Editing a minibinder against a DUF952 protein

The starting design was an 85-residue minibinder that laid two helices against its target, a DUF952 domain-containing protein from Oceanospirillales.

Target sequence: MRNLYRIVKADTWKEAKEIGHIPRCGNDERRNRIHLNVHEAVEYVAAKYYVPDEQPLAIEFDTSSFLENIEWLEPTDELPWKQPLVDIPNLPIHAVVAIHQLDPGLVDGKNTYKLRKVTQDTARHS

Starting design: PSLLDEIGEDWKRLSYEMYKNGLFPKLSPEDREKYEKFKELIREVSMDNGEGFSDQELEDFIKLYREVRRILRKVIREWREANGL

This is the structural model for those sequences.
Amino acid sequence: MRNLYRIVKADTWKEAKEIGHIPRCGNDERRNRIHLNVHEAVEYVAAKYYVPDEQPLAIEFDTSSFLENIEWLEPTDELPWKQPLVDIPNLPIHAVVAIHQLDPGLVDGKNTYKLRKVTQDTARHS
Amino acid sequence: PSLLDEIGEDWKRLSYEMYKNGLFPKLSPEDREKYEKFKELIREVSMDNGEGFSDQELEDFIKLYREVRRILRKVIREWREANGL
């Protein structure tokens, strides 16, 4: 199974390190499912929902500990990738395998992001 | 494009200009609080395409958008004038 990604604003990641898991966002709570992204969707989703002063990060997860809890939604016109929804209480910090930066820019008047790996946390928790 | 899509694009453009030009310190604490509140609200509304929100909540969302838009446009305009832009 390939690794999946969660876009997390910098302040939320700071909180997550203290509490041991990624807090659910409002959409996760309303749907009672944790939303993740395939790699190909990361830049688009970041640009759609996050502004640069939030300093969003792309957190990469090993999914081996919750594979059976992933429901895959079919692509839509708005989100043309399969969309993984995870039926677990919270994403555990020990499943994190990498933290990637998202560098903001502007193309044709629209905020964009470029995915850039800046920090590799090689302490893998199993 | 929907009204929500138009608000989202305008919001992202204004927020990017504030970020790019380092203009957040020009916001009063009160105005910064409104900006932060709207920032969380628009993300939640956009992720759900407005579907989980009542008519009253969407009216309050639009009212807050207009207020924040006015605040940001004023700061950006004043900055541009001060810099001959």
């Amino acid at each position: 199974m390939r690794n999946l990604y969660r876009i997390v604003k910098a302040d939320t990641w700071k909180e997550a390190k203290e509490i041991g898991h990624i807090p659910r966002c409002g959409n996760d709570e309303r749907r009672n499912r944790i939303h993740l992204n395939v790699h190909e969707a990361v830049e688009y989703v970041a640009a759609k929902y996050y502004v640069p002063d939030e300093q969003p990060l792309a957190i990469e997860f090993d999914t081996s500990s919750f594979l059976e809890n992933i429901e895959w939604l079919e692509p839509t016109d708005e989100l043309p990738w399969k969309q993984p929804l995870v039926d677990i209480p919270n994403l555990p910090i020990h499943a994190v395998v990498a933290i990637h930066q998202l560098d903001p820019g502007l193309v044709d008047g629209k905020n964009t992001y470029k995915l850039r790996k800046v920090t590799q946390d090689t302490a893998r928790h199993s | 494009p929907s009204l929500l899509d138009e608000i989202g694009e305008d919001w992202k453009r204004l927020s990017y200009e504030m970020y790019k030009n380092g203009l957040f310190p020009k916001l009063s604490p009160e105005d910064r609080e409104k900006y932060e509140k709207f920032k969380e609200l628009i993300r939640e509304v956009s992720m759900d395409n407005g579907e989980g929100f009542s008519d009253q909540e969407l009216e309050d969302f639009i009212k807050l958008y207009r207020e924040v838009r006015r605040i940001l446009r004023k700061v950006i305009r004043e900055w541009r004038e001060a810099n001959g832009l």

On the binder's first helix, Trp11, Ser15, Tyr16 and Tyr19 covered a largely nonpolar target patch formed by Val51, Pro52 and Pro104 through Leu106. The second helix brought Tyr35, Lys39 and Arg43 to the target's acidic Asp53 and Glu54. Farther along, Met47 rested on target Asn27, Tyr49 and Tyr50, and Asp48 paired with target Arg31. All structures and changes in binding described here were computed, not measured. Each mutant was built on the baseline, meaning the best design up to that point, and edits always refer to binder residues.

The predicted effect of Tyr35Arg was stronger binding. The tyrosine, on the second helix, had leaned on target Asp53 and hydrogen-bonded to it. Arginine formed a salt bridge instead, and a full positive charge probably suited that carboxylate better than a neutral hydroxyl. Elsewhere, binder Asp48 gained a salt bridge to target Arg30. The edit entered the baseline.

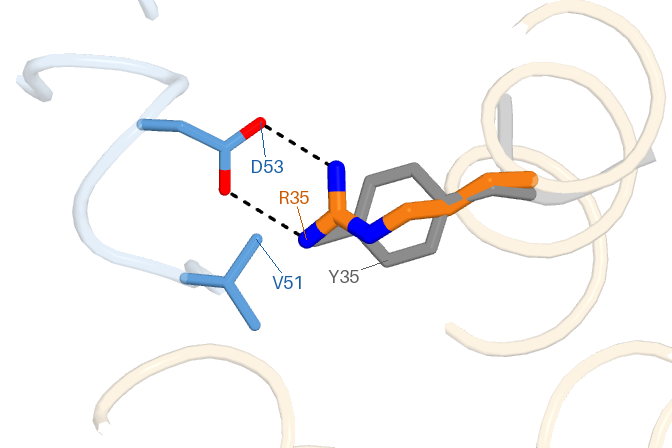
Tyr35Arg is shown near target Val51 and Asp53, with the old side chain gray, the new one orange and target residues blue. Dashes in these pictures mark polar contacts in a single prediction; the text counts only contacts that most of the models share.

When Pro1Gln + Lys12Tyr + Leu14Lys + Tyr16Leu was made, modelled affinity slipped. Positions 1 and 14 had no lasting hold on the target before or after. On the first helix, Tyr12 gave up lysine's hydrogen bonds to the backbone of target Ala47 and Lys48 and spread over the nonpolar patch, while Leu16 kept the old tyrosine's partners. Binder Glu40 lost its salt bridge to target Lys9, but the contacts did not clearly explain the decline. The edits were dropped.

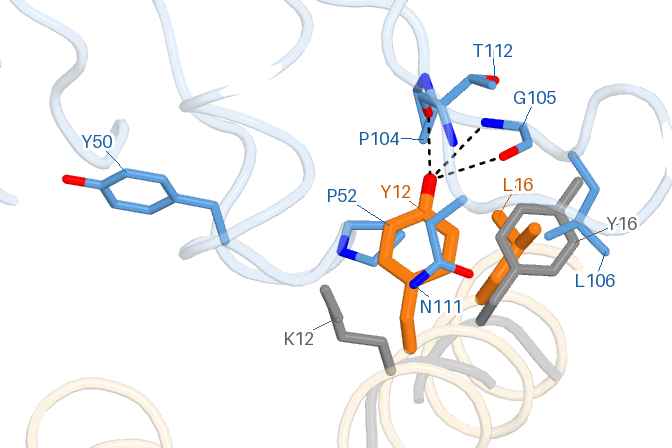
Lys12Tyr and Tyr16Leu are shown among target Pro52, Gly105, Leu106 and Asn111.

The computed affinity of Tyr16Glu + Glu36Lys + Glu44Lys + Ser46Lys came out far behind the baseline. This mutant could not be placed reliably on the target, so its contacts were unknown. Plausible costs included putting a charge where Tyr16 had covered target Pro104 through Leu106, and reversing that of Glu44, which had paired with target Arg30.

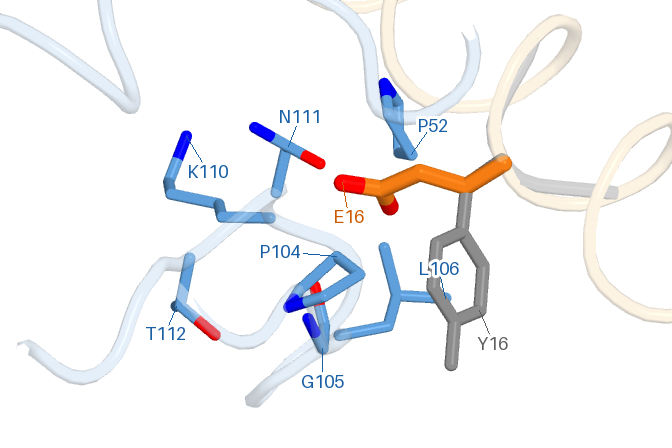
Tyr16Glu is shown near target Pro52, Pro104, Gly105 and Leu106, with the mutant laid onto the baseline's pose.

Lys12Tyr + Arg13Gln + Ser46Arg + Phe53Tyr was evaluated for its effect on binding, and the prediction was favorable. Tyr12 lay against target Val51, Pro52, Leu106, Asn111 and Tyr113, and hydrogen-bonded to the target backbone at Gly105 and Thr112. Tyrosine suits such a site because it combines a broad ring with a polar tip. Gln13 reached target Leu106 and the backbone of Gly109, where arginine had found no steady partner. Arg46 kept serine's contact with target Tyr49 and added a hydrogen bond to the backbone of target Lys48, while Tyr53, in a loop, only grazed target Arg30. No edit could be credited alone, and all four joined the baseline.

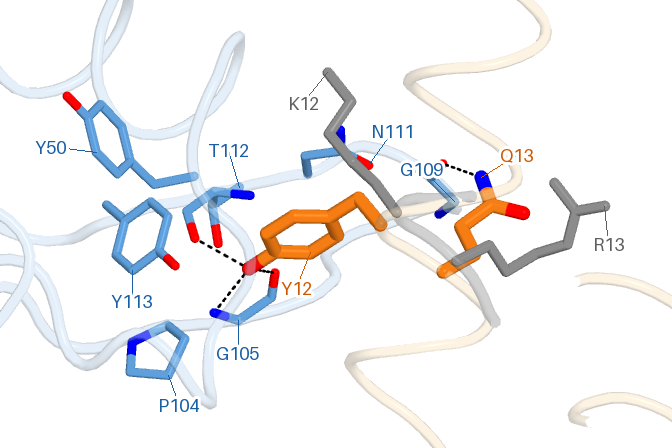
Lys12Tyr and Arg13Gln are shown with target Gly105, Gly109, Asn111, Thr112 and Tyr113.

Applied to this baseline, Tyr16Val was predicted to disfavor binding. Valine still met target Pro52 and Leu106 but no longer reached Gly105. One helical turn away, binder Tyr12 lost its hydrogen bonds to the target backbone and its contact with target Leu106, suggesting that the larger side chain had helped seat its neighbor. Tyr16 was retained.

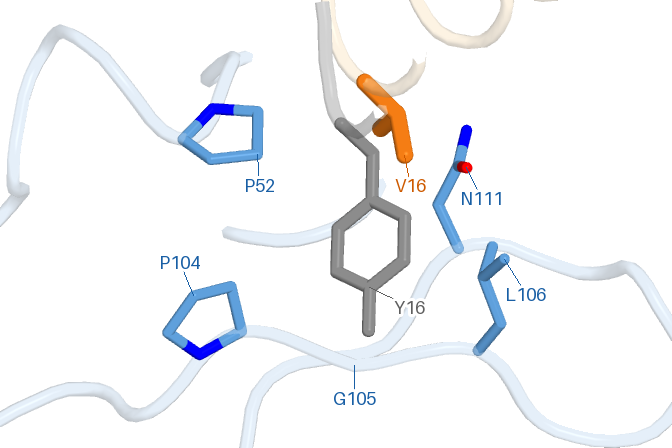
Tyr16Val is shown beside target Pro52, Gly105 and Leu106.

The expected effect of Gln13Met + Tyr16Asp + Glu40Leu + Met47Phe was much weaker binding. Met13 lost the glutamine's contacts, Asp16 touched only target Pro52, and Leu40 could not sustain the salt bridge to target Lys9. Phe47 stayed in the interface, exchanging target Tyr50 for His35. A short acid on the nonpolar patch was a likely liability, though its share could not be separated.

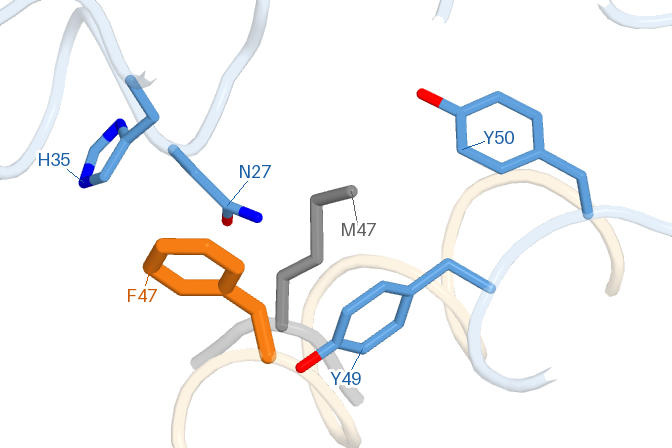
Met47Phe is shown with target Asn27, His35, Tyr49 and Tyr50.

With Tyr12Trp + Phe24Leu + Arg35Gln + Glu44Gln, predicted affinity fell. Trp12 still covered much of the patch, but hydrogen-bonded to the target backbone at Tyr50 instead of Gly105 and Thr112. Leu24, in the loop between the helices, stayed against target Asp53. The neutral glutamines gave up salt bridges to target Asp53 and Arg30, which may have contributed to the loss.

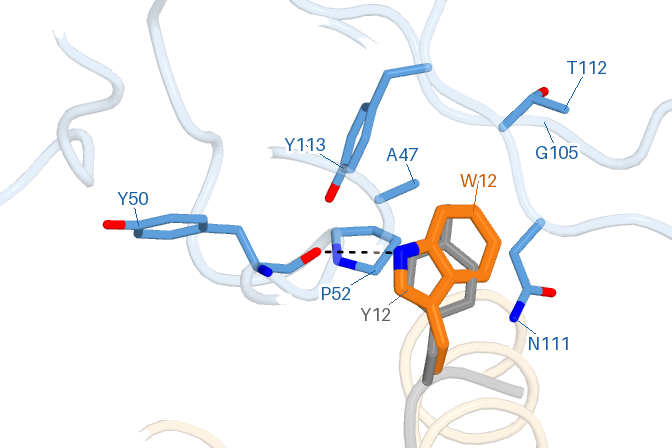
Tyr12Trp is shown among target Tyr50, Pro52, Gly105 and Thr112.

Set against the baseline, the modelled affinity of Arg46Phe came out behind. Phenylalanine rested on target Tyr49 but lost both the packing against target Lys48 and the hydrogen bond to its backbone. A ring with no hydrogen-bond donor apparently could not replace arginine's long, polar side chain.

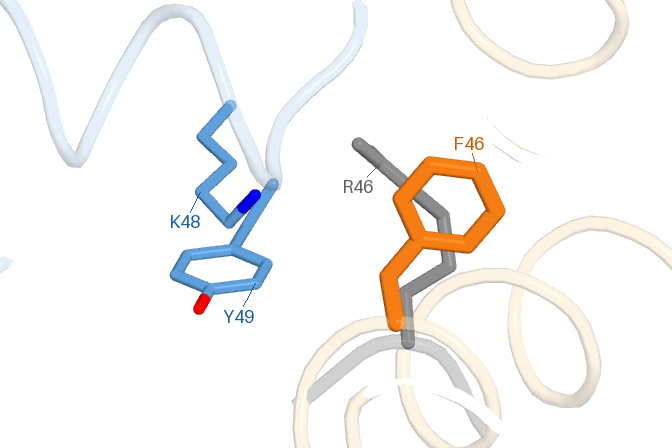
Arg46Phe is shown next to target Lys48 and Tyr49.

For Phe24His + Arg35Glu + Arg46Glu + Asp48Leu, the computed verdict on binding was strongly unfavorable. His24 remained on target Asp53, but Glu35 now confronted that residue with a like charge. Glu46 lost hold of target Lys48, and Leu48 forfeited the salt bridges to target Arg30 and Arg31. Together these edits probably spoiled the charge match along the second helix.

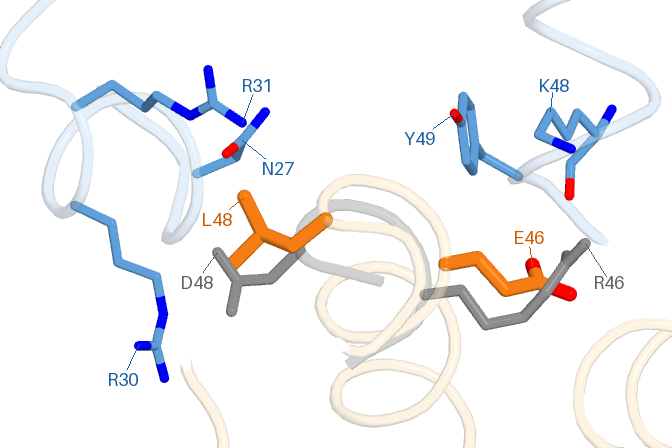
Asp48Leu and Arg46Glu are shown with target Arg30, Arg31, Lys48 and Tyr49.

Introduced into the baseline, Arg35Tyr disfavored binding in the model. This reversion traded the salt bridge with target Asp53 for the original hydrogen bond and packing. Arginine had thus outranked tyrosine in two backgrounds, and it stayed.

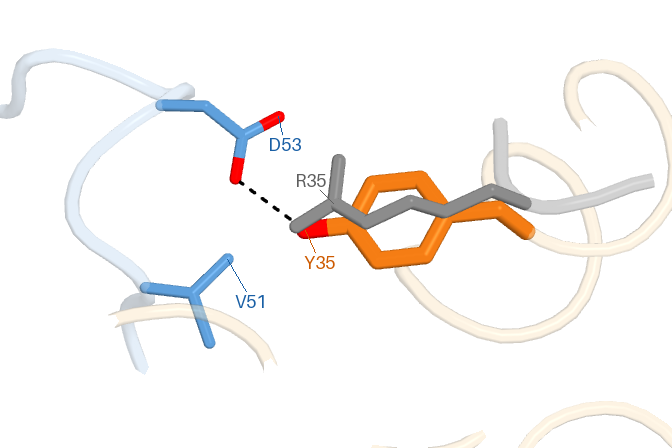
Arg35Tyr is shown near target Val51 and Asp53.

Glu9Ala was predicted to make binding neither stronger nor weaker. Both side chains, on the first helix, merely brushed target Asn111, so there was apparently little to lose. The baseline kept Glu9.

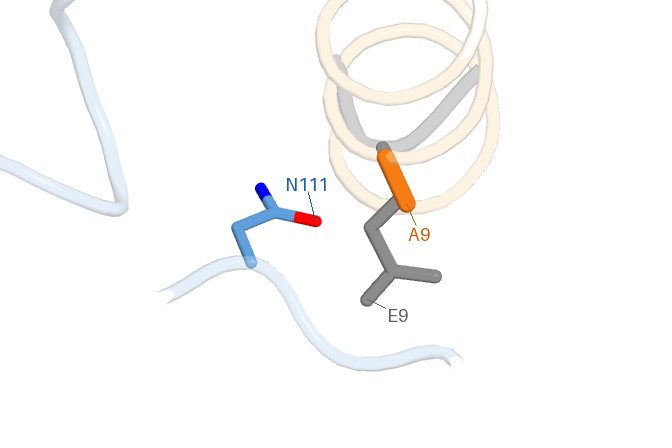
Glu9Ala is shown beside target Asn111.

When Glu9Lys + Tyr12Arg + Ser15Thr + Glu36Lys was made, computed affinity dropped steeply. Arg12 bonded to the backbone of target Ala47 and Lys48, as the original lysine had, abandoning most of the surface that tyrosine covered. Thr15 stayed on target Val51. Neither new lysine found a steady partner, although Lys36 removed an acid from beside target Asp53. Loss of the ring at position 12 seemed the likeliest cause.

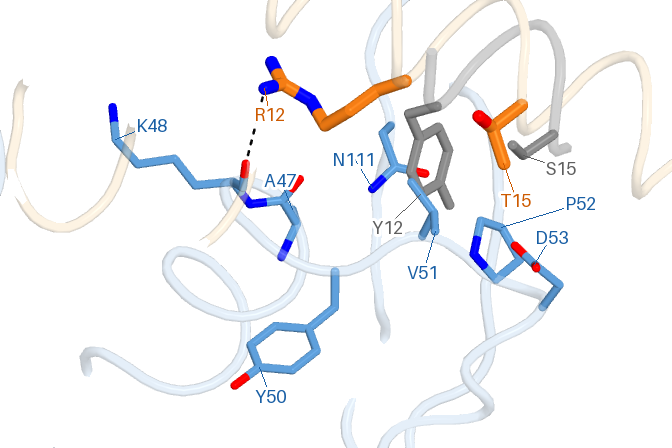
Tyr12Arg and Ser15Thr are shown with target Ala47, Lys48, Val51 and Asn111.

The predicted affinity of Tyr12Trp + Tyr19Lys + Glu36Arg + Lys39Tyr trailed the baseline by a wide margin. Trp12 again bonded to the backbone of target Tyr50, and Arg36 made no lasting contact. Lys19 lost the ring's packing on target Pro52 and Pro104. Tyr39 hydrogen-bonded to target Lys9 and Glu54 but surrendered the salt bridge to target Asp53. Nonpolar coverage and charge pairing thus appeared to suffer together.

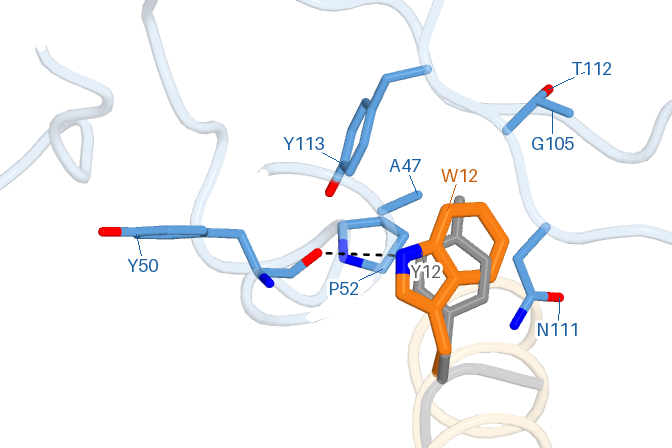
Tyr12Trp is shown near target Tyr50, Pro52, Asn111 and Tyr113.

Gln13Asn + Phe24Glu + Glu40Gln + Asp48Trp was assessed for binding, and the prediction was unfavorable. The shorter Asn13 missed the backbone of target Gly109, Glu24 set an acid beside target Asp53, and Gln40 released target Lys9. Trp48 lay on target Asn27 and Arg30 and hydrogen-bonded to the former, but lost aspartate's salt bridges. The new contacts seemingly did not repay the poorer charge match.

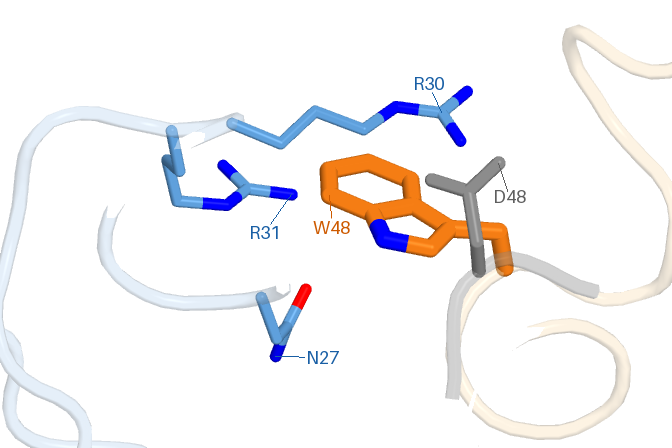
Asp48Trp is shown with target Asn27, Arg30 and Arg31.

Applied to the baseline, Arg43Leu + Glu44Arg + Met47Arg + Asp48Thr was expected to disfavor binding. Leu43 lost the salt bridge to target Glu54, while Arg44 and Thr48 lost those to the target's Arg30 and Arg31 region. Arg47 hydrogen-bonded to target Tyr50 but left Asn27. Removing acids and adding arginines near a basic surface probably worked against the mutant.

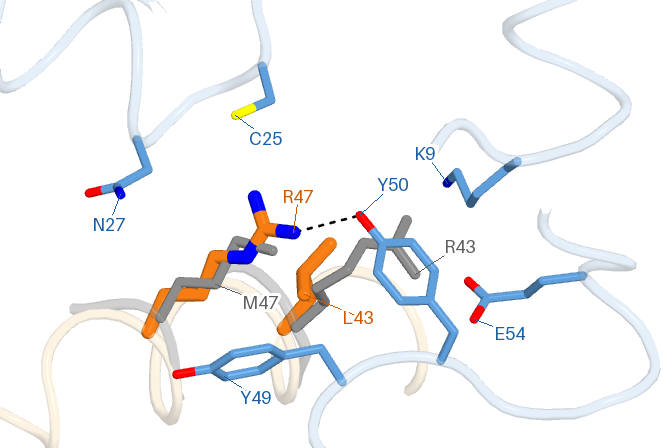
Met47Arg and Arg43Leu are shown among target Asn27, Tyr49, Tyr50 and Glu54.

Glu9Asp left modelled binding about the same. Aspartate turned a glancing contact with target Asn111 into a hydrogen bond, while binder Tyr12 lost touch with target Leu106. A bond at the rim competes with water and may add little. The edit was not carried forward.

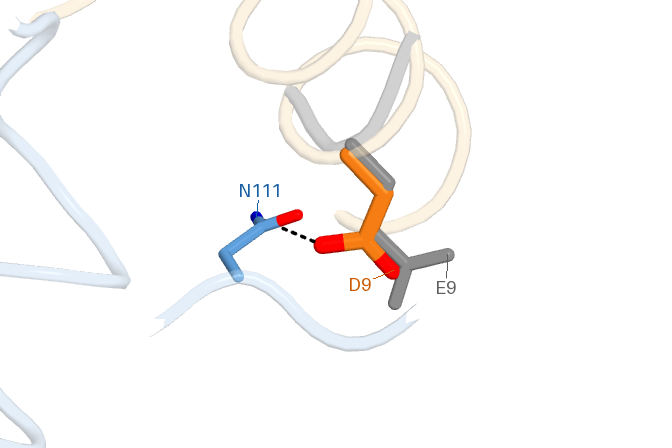
Glu9Asp is shown beside target Asn111.

With Glu9Asp + Tyr12Phe + Tyr16Arg + Arg35Met, predicted affinity was roughly preserved. Asp9 and Met35 had no steady partners, so position 35 lost its salt bridge. Phe12 gave up tyrosine's hydrogen bonds and shifted toward target Lys48 through Val51. Arg16 lay on target Leu106 and bonded to the backbone of target Gly109, and binder Glu44 gained contacts with target Cys25 and Asn27. These gains may have offset the losses, but the contacts did not fully explain the tie. The baseline stood.

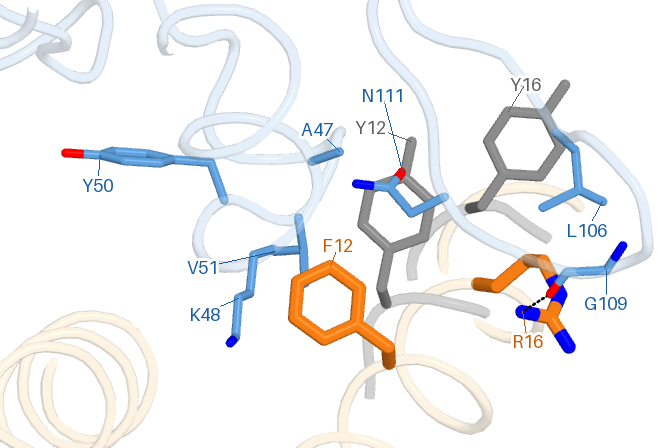
Tyr12Phe and Tyr16Arg are shown with target Lys48, Tyr50, Val51, Leu106 and Gly109.

The best design overall carried Lys12Tyr + Arg13Gln + Tyr35Arg + Ser46Arg + Phe53Tyr. It was predicted to bind far better than the starting design, and its interface was modelled with confidence.

Final design: PSLLDEIGEDWYQLSYEMYKNGLFPKLSPEDREKREKFKELIREVRMDNGEGYSDQELEDFIKLYREVRRILRKVIREWREANGL

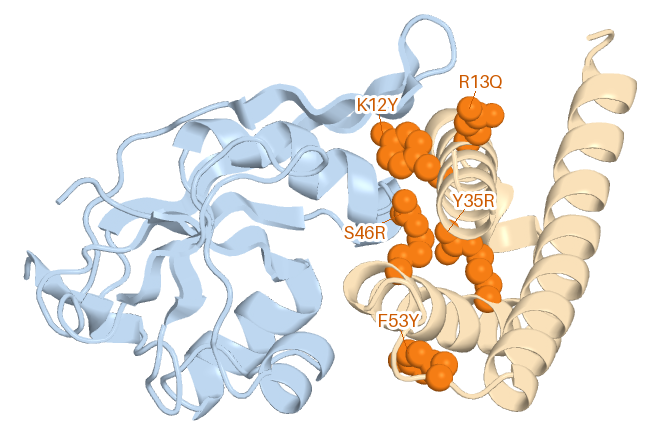
The whole final complex is shown with the target pale blue, the binder pale orange and the side chains that differ from the start as orange spheres.

Taken together, the predictions favored a first helix that covered the target's Val51, Pro52 and Leu106 patch with large side chains. Tyrosines at binder positions 12, 16 and 19 did this, supported by Gln13 and by Trp11, which was never varied. On the second helix they favored complementary charge: Arg35, Lys39 and Arg43 facing target Asp53 and Glu54, Glu40 facing target Lys9, and Glu44 and Asp48 facing the target's Arg30 and Arg31 region. Binder Arg46 supplied a hydrogen bond to the target backbone, Met47 supplied packing, and position 9 was tolerant.

Single edits supported Tyr16, Arg35 and Arg46, whereas the other preferences were inferred from combined edits. Even these were not absolute, since a mutant with Phe12, Arg16 and Met35 held level. The predictions argued against small or acidic residues at binder position 16, losing the ring at 12 or 19, phenylalanine at 46, adding acids beside target Asp53, and removing the acids that met the target's basic residues.